Biochemist: The target is an ESAT-6-like protein from Solirubrobacterales: MAHIKVTPEILGNGSTFFRNAAQFVDEAKQDAVRAVGNLDGMWDGTASDGFKSRFNQHVKEVEEARQFFEQISVDLKQAQQRYASAESTVRSIVSS

The starting minibinder is: DSPEEIAAAALRAFEELVRLIKKFFDRMKRAKKENNPEELIEIAKDFAKELKDGGFFKNFKEAIKKYKKKD

Computed backbone of the complex, before any changes:
């Protein structure tokens, strides 16, 4: 049974997680593109073209995921800020 | 290990990354559209578990490391 209470801290940790995931995906993409680029100078022909086409499709999908992870990280950061502001406002009201 | 074998290993590792991302993609899209940060945090927990349990990082890094050495 998992009932997670949403706090500014948990939202911040989630934002950091997705930012790190976006960075990991970007680095993996760059490494894979570089590695396949080295092979491009060694291969020629129709089989190589089929491989490149499938690889480039996956690169596009990974880049879309990277952008989406970044958007989620930003959304969680904004939620963190809203939750923190709401807490501060409530605290001020109670203590006055 | 031939260039062809290294390329196949790298492509297989990359396809596994794509498959893992797609496994959670629909949940993430719905949670974001619904402005549901609680569900996004649950997805992050599940995603981290899959990455750790699947050995994905180790396999991917090993496949790509061989390509960097060819440079």

Structural biologist: Every structure and effect we discuss is a computed prediction, not a measurement.

Biochemist: Round one puts glutamine in place of the binder's Glu4, phenylalanine in place of Leu11 and alanine in place of Lys22, all in helix 1. Does that weaken the interaction?

Structural biologist: The starting design has no reliable placement to read contacts from. The predicted interaction tightens, making this the incumbent. Gln4 meets target Leu39, Ala22 has no steady partner, and Phe11 nestles against target Phe51, Arg54, Phe55 and His58. A ring plausibly suits that aromatic patch, though the substitutions aren't separated.

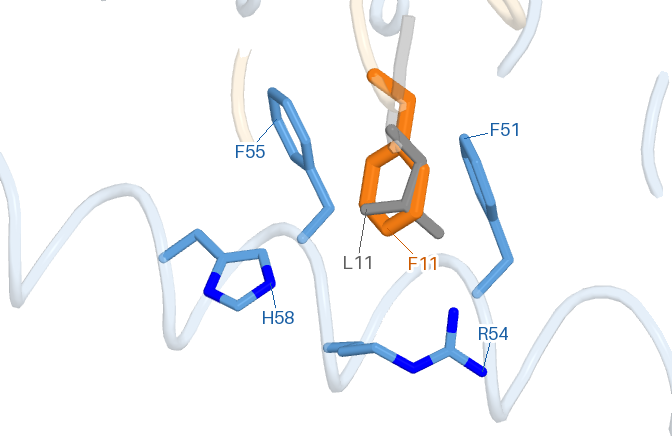
Phenylalanine (orange) in place of binder Leu11 (gray), beside target Phe51, Arg54, Phe55 and His58 (blue). Each close-up shows one of several predicted models, with close polar atoms joined by dashes; some don't hold up in repeat predictions, and the text doesn't count them.

Biochemist: Would you expect isoleucine in place of Met28, with glutamate in place of Lys68, to loosen the hold?

Structural biologist: Met28 lies against target Phe18, Phe68, Phe69 and Ile72, and Lys68 salt-bridges target Asp31. The predicted hold loosens sharply, leaving no trustworthy pose. Losing methionine's flexibility or reversing the charge could contribute.

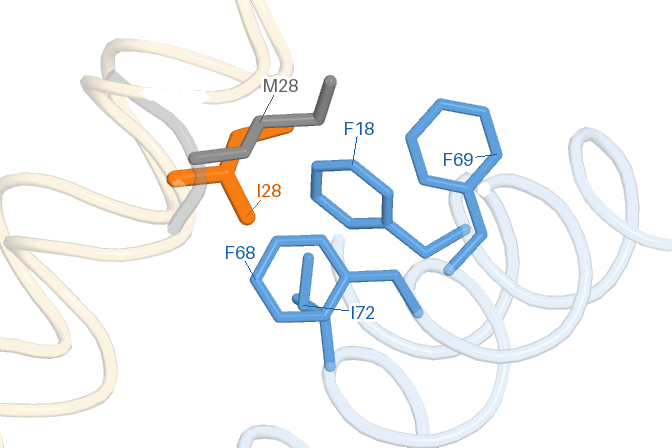
Isoleucine in place of Met28, near target Phe18, Phe68, Phe69 and Ile72.

Biochemist: Is binding lost with glutamine in place of Ala22, asparagine in place of Ala48 and glutamine in place of Tyr67?

Structural biologist: Ala22 is unengaged, Ala48 touches target Phe17, and Tyr67 touches target Ala35 and hydrogen-bonds to Asn38. Predicted binding is gained, so all three stay. Asn48 and Gln67 keep the packing, while Gln22 reaches target Glu61 with a hydrogen bond that may help.

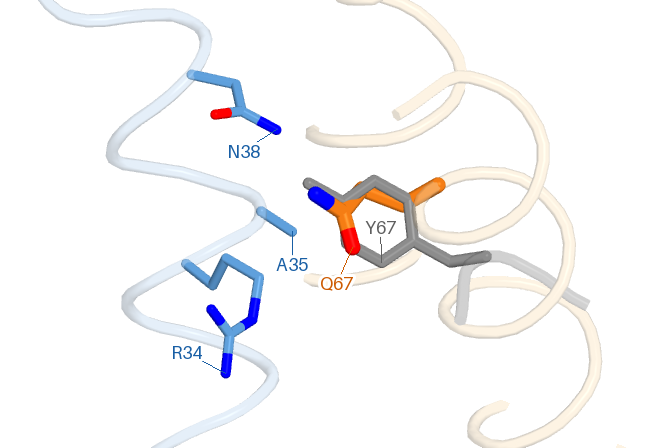
Glutamine in place of Tyr67, near target Arg34, Ala35 and Asn38.

Biochemist: Does glutamine in place of Phe14, with leucine in place of Phe47, gain affinity?

Structural biologist: Phe14 spans target Lys29, Ala32, Phe55, His58, Val59 and Val62, and Phe47 touches target Phe17 and Phe69. Predicted affinity is about unchanged, so the incumbent stands. Leu47 keeps its partners and Gln14 retains Ala32, Phe55 and His58. Fresh packing elsewhere on helix 1 may compensate.

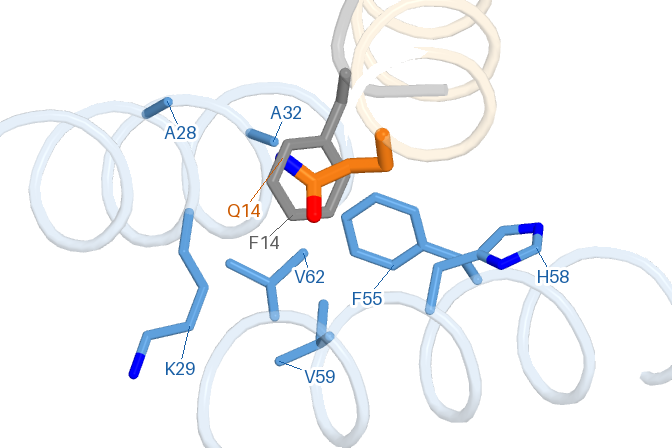
Glutamine in place of Phe14, near target Ala32, Phe55, His58 and Val62.

Biochemist: Would alanine in place of Leu17 and tyrosine in place of Lys32 hurt sticking?

Structural biologist: Leu17 touches target Val25, while Lys32 runs along target Phe68 and Gln71 and salt-bridges Asp75. They're predicted to hurt badly, and the placement becomes uncertain. Lost hydrophobic bulk, lost charge or both may be responsible.

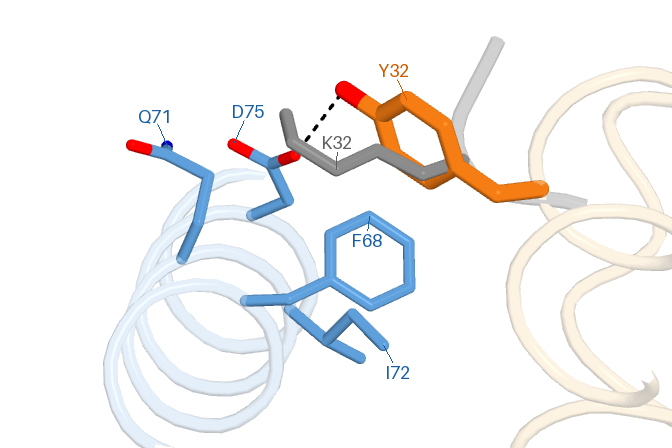
Tyrosine in place of Lys32, near target Phe68, Gln71 and Asp75.

Biochemist: Do threonine in place of Val18, valine in place of Glu38 and leucine in place of Phe57 reduce affinity?

Structural biologist: On the target, Val18 touches His58, Phe57 touches Phe24, and Glu38 touches Val6 and hydrogen-bonds to the backbone of Ile4. Yes, predicted affinity falls. Thr18 shifts to target Glu61 and Leu57 keeps Phe24. Val38 rests on Ile4, but its side chain cannot hydrogen-bond, a plausible cost.

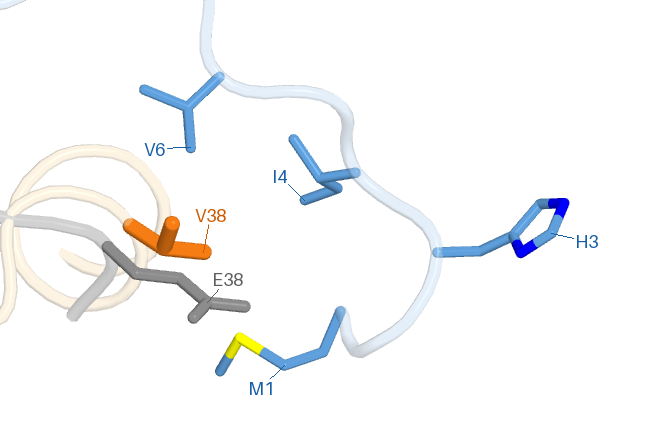
Valine in place of Glu38, near target Ile4 and Val6.

Biochemist: Do isoleucine in place of Ala7, alanine in place of Glu15 and leucine in place of Glu38 weaken the interaction?

Structural biologist: Ala7 touches target Leu39, Glu15 salt-bridges target Arg54 and touches His58, and Glu38 holds the Ile4 backbone. The predicted interaction weakens greatly, with no dependable pose. Removing these polar links may matter, as may crowding at position 7.

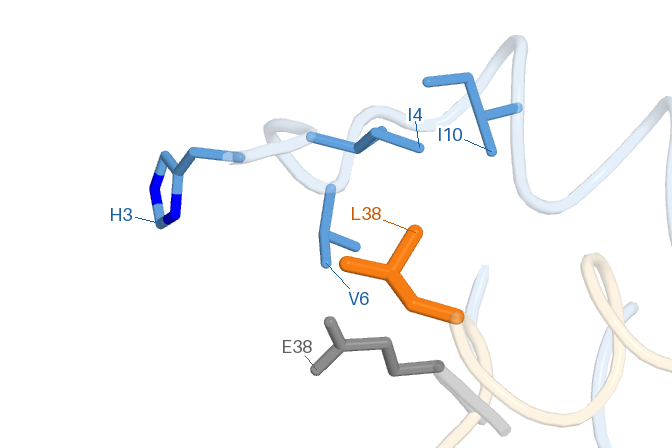
Leucine in place of Glu38, near target Ile4, Val6 and Ile10.

Biochemist: Would alanine in place of Gln4, threonine in place of Val18 and isoleucine in place of Glu38 loosen the hold?

Structural biologist: Gln4 touches target Leu39, Val18 target His58, and Glu38 target Ile4 and Val6. The modelled hold loosens drastically, and no clear placement survives. Hydrophobic replacements for Glu38 keep accompanying losses, suggesting its hydrogen bond matters, though none comes alone.

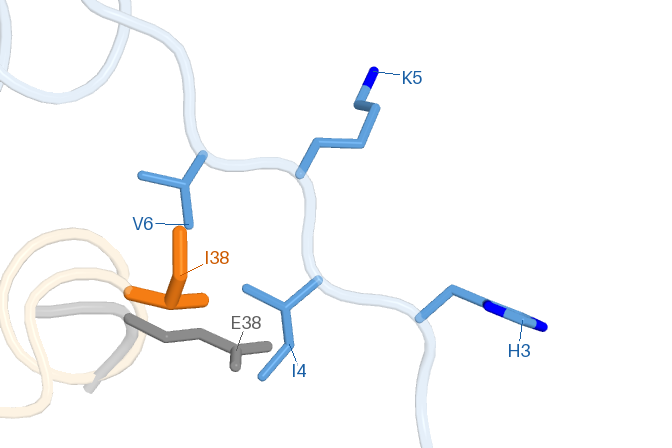
Isoleucine in place of Glu38, near target Ile4 and Val6.

Biochemist: Is binding lost with histidine in place of Glu15, isoleucine in place of Phe56 and leucine in place of Phe57?

Structural biologist: Glu15 engages target Arg54 and His58, and both phenylalanines, in helix 3, touch target Phe24. Predicted binding is gained, giving a new incumbent. His15 trades the salt bridge for a hydrogen bond to His58, Leu57 keeps Phe24, and Ile56 lets go. Binder Pro3 picks up target Met42, but these contacts don't clearly explain the gain.

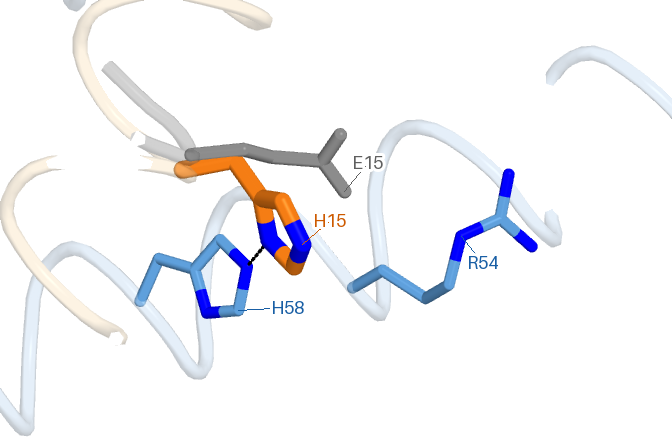
Histidine in place of Glu15, near target Arg54 and His58.

Biochemist: Do phenylalanine in place of Ala7, tryptophan in place of Phe11 and arginine in place of Lys45 gain affinity?

Structural biologist: On the target, Ala7 touches Leu39, Phe11 touches Phe51, Phe55 and His58, and Lys45 touches Ile4. No, predicted affinity drops. Phe7 adds target Val36 and Phe51, Trp11 keeps the same partners, and Arg45 only grazes Ile4. Binder Pro3 leaves Met42, so the bulkier rings may nudge helix 1 outward.

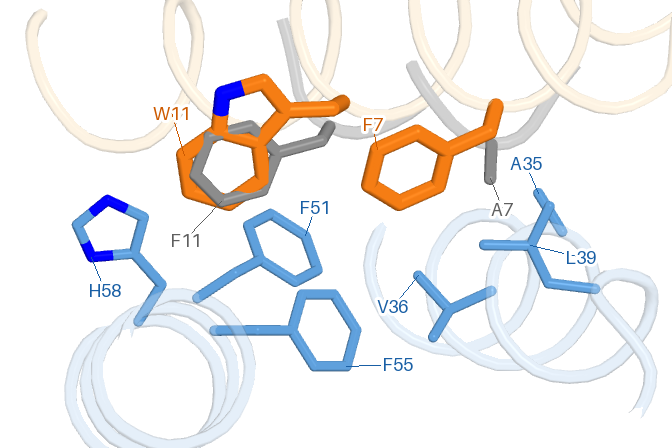
Phenylalanine in place of Ala7 and tryptophan in place of Phe11, near target Leu39, Phe51 and Phe55.

Biochemist: Would glutamate in place of His15 and valine in place of Phe25 hurt sticking?

Structural biologist: His15 hydrogen-bonds to target His58, and Phe25 covers target Glu64, Ala65 and Phe68. They're predicted to help, actually, and both carry forward. Glu15 keeps that hydrogen bond and regains the Arg54 salt bridge. Val25 settles against target Phe68 and Phe69, perhaps seating the helix better, as binder Val18 reaches target Val62 and Ile21 reaches target Val25.

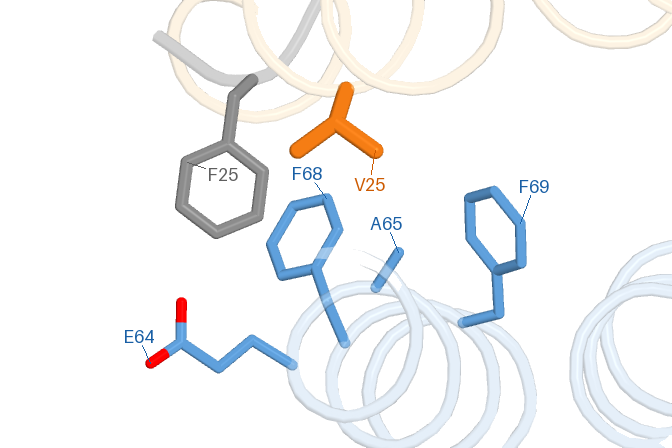
Valine in place of Phe25, near target Glu64, Ala65, Phe68 and Phe69.

Biochemist: Do threonine in place of Val18, threonine in place of Ile41 and glutamate in place of Lys68 reduce affinity?

Structural biologist: Val18 touches target His58 and Val62, Ile41 touches target Ile10, and Lys68 now only brushes target Arg34. Predicted affinity stays about level, so the incumbent remains. Thr18 keeps its partners, Thr41 hydrogen-bonds to the Ile10 backbone, and Glu68 salt-bridges Arg34. Binder Lys32 loses its bridge to Asp75, possibly cancelling those gains.

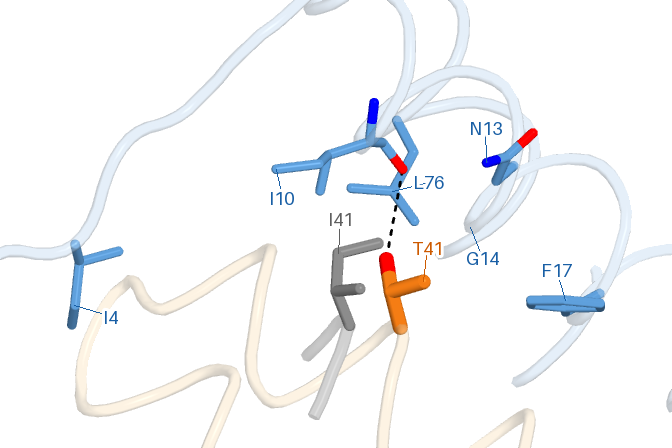
Threonine in place of Ile41, near target Ile10, Asn13, Gly14 and Phe17.

Biochemist: Do alanine in place of Gln4 and alanine in place of Leu51 weaken the interaction?

Structural biologist: Gln4 now rests on target Trp43, and Leu51 on target Phe24. Yes, the predicted interaction weakens. Ala4 merely skims target Leu39 and Met42, and Ala51 has no lasting partner. Alanine is probably too short to reach those rings.

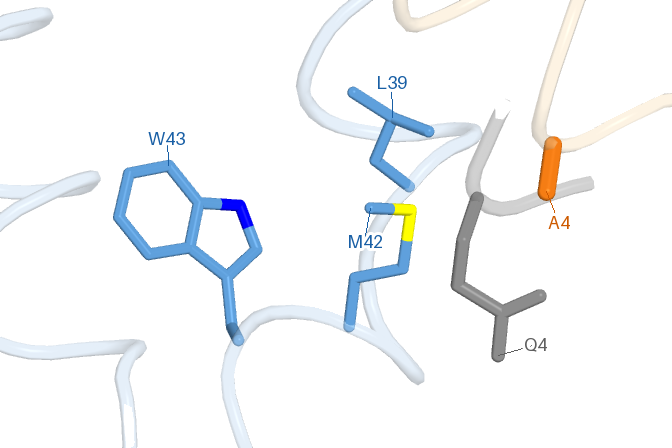
Alanine in place of Gln4, near target Leu39, Met42 and Trp43.

Biochemist: Would tyrosine in place of Phe14, phenylalanine in place of Pro37 and methionine in place of Phe47 loosen the hold?

Structural biologist: On the target, Phe14 touches Ala32, Phe55, His58 and Val62, Pro37 grazes Leu11 and Leu76, and Phe47 touches Phe69. The predicted hold is essentially unchanged, and none is kept. Tyr14 adds target Lys29, Phe37 meets Leu11 and Ala79, and Met47 adds Phe17. Binder Leu51 slips off Phe24, which may offset the extra packing.

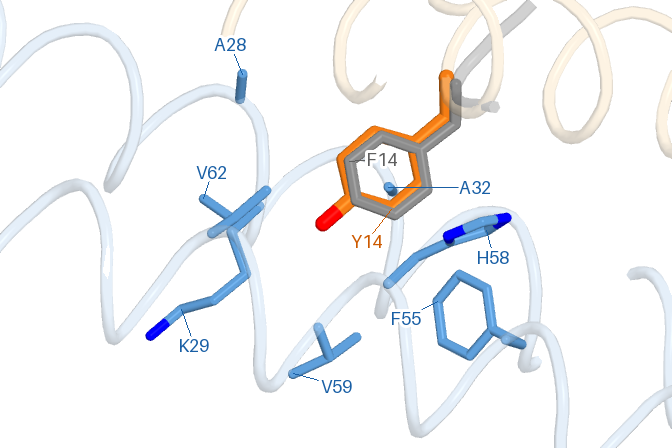
Tyrosine in place of Phe14, near target Lys29, Ala32, Phe55 and His58.

Biochemist: Is binding lost with threonine in place of Val18 and threonine in place of Ile21?

Structural biologist: Val18 touches target His58 and Val62, and Ile21 touches target Val25. Yes, predicted binding declines steeply. Thr18 adds target Glu61, and Thr21 moves to target Phe69. Since Thr18 appears in an earlier neutral round, I suspect a hydroxyl in nonpolar surroundings at 21, or the combination.

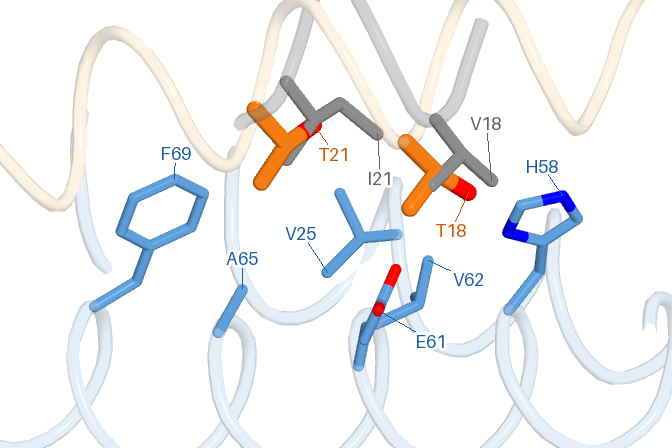
Threonine in place of both Val18 and Ile21, near target Val25, His58, Val62 and Phe69.

Biochemist: Do isoleucine in place of Met28, tyrosine in place of Lys32 and glutamate in place of Lys68 gain affinity?

Structural biologist: Met28 touches target Phe18, Phe68 and Phe69, Lys32 touches target Phe68 and Ile72 and salt-bridges Asp75, and Lys68 brushes target Arg34. No, predicted affinity falls. Ile28 adds Ile72 and Glu68 bridges to Arg34, but Tyr32 leaves Phe68 and offers Asp75 only a hydrogen bond, perhaps a poor exchange for a charge pair.

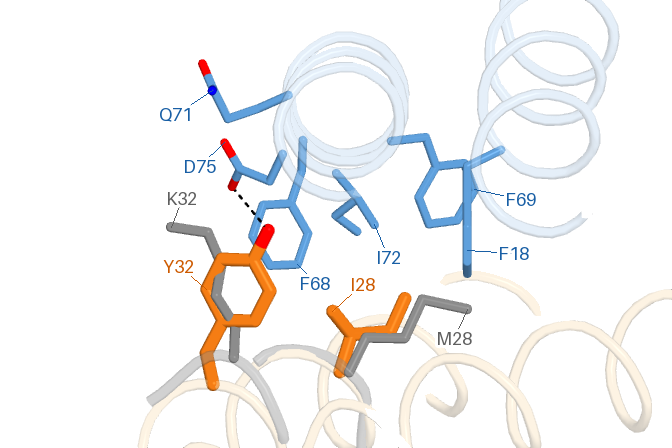
Isoleucine in place of Met28 and tyrosine in place of Lys32, near target Phe68, Ile72 and Asp75.

Biochemist: Which design comes out best?

Structural biologist: The incumbent from round eleven, which has a confident modelled interface and is predicted to bind far better than the start: DSPQEIAAAAFRAFEELVRLIQKFVDRMKRAKKENNPEELIEIAKDFNKELKDGGILKNFKEAIKKQKKKD

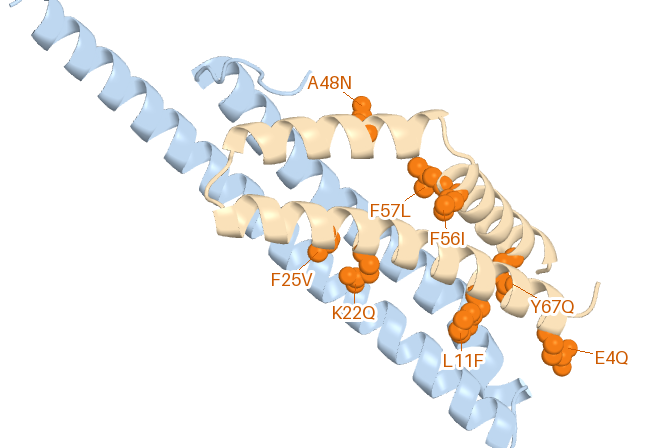
The final complex, with the target pale blue, the binder pale orange and side chains differing from the start as orange spheres.

Biochemist: What does this target want from a binder?

Structural biologist: The predictions favor a largely nonpolar helix 1, with Phe11 and Phe14 against target Phe55 and His58, Val18 and Ile21 against target valines, and Val25 and Met28 against target Phe68 and Phe69. Binder Leu51 and Leu57 cover target Phe24, and Gln4 reaches target Trp43. Around that core, they favor Glu15 facing target Arg54, Lys32 facing target Asp75, and Glu38 beside the target's N-terminal loop. Binder positions 14 and 47 seem tolerant.

They disfavor hydrophobic residues at 38, tyrosine at 32, bulk at 7, threonine at 21 and alanine at 4, 17 or 51. Every substitution comes with others, so these single-position preferences remain inferences.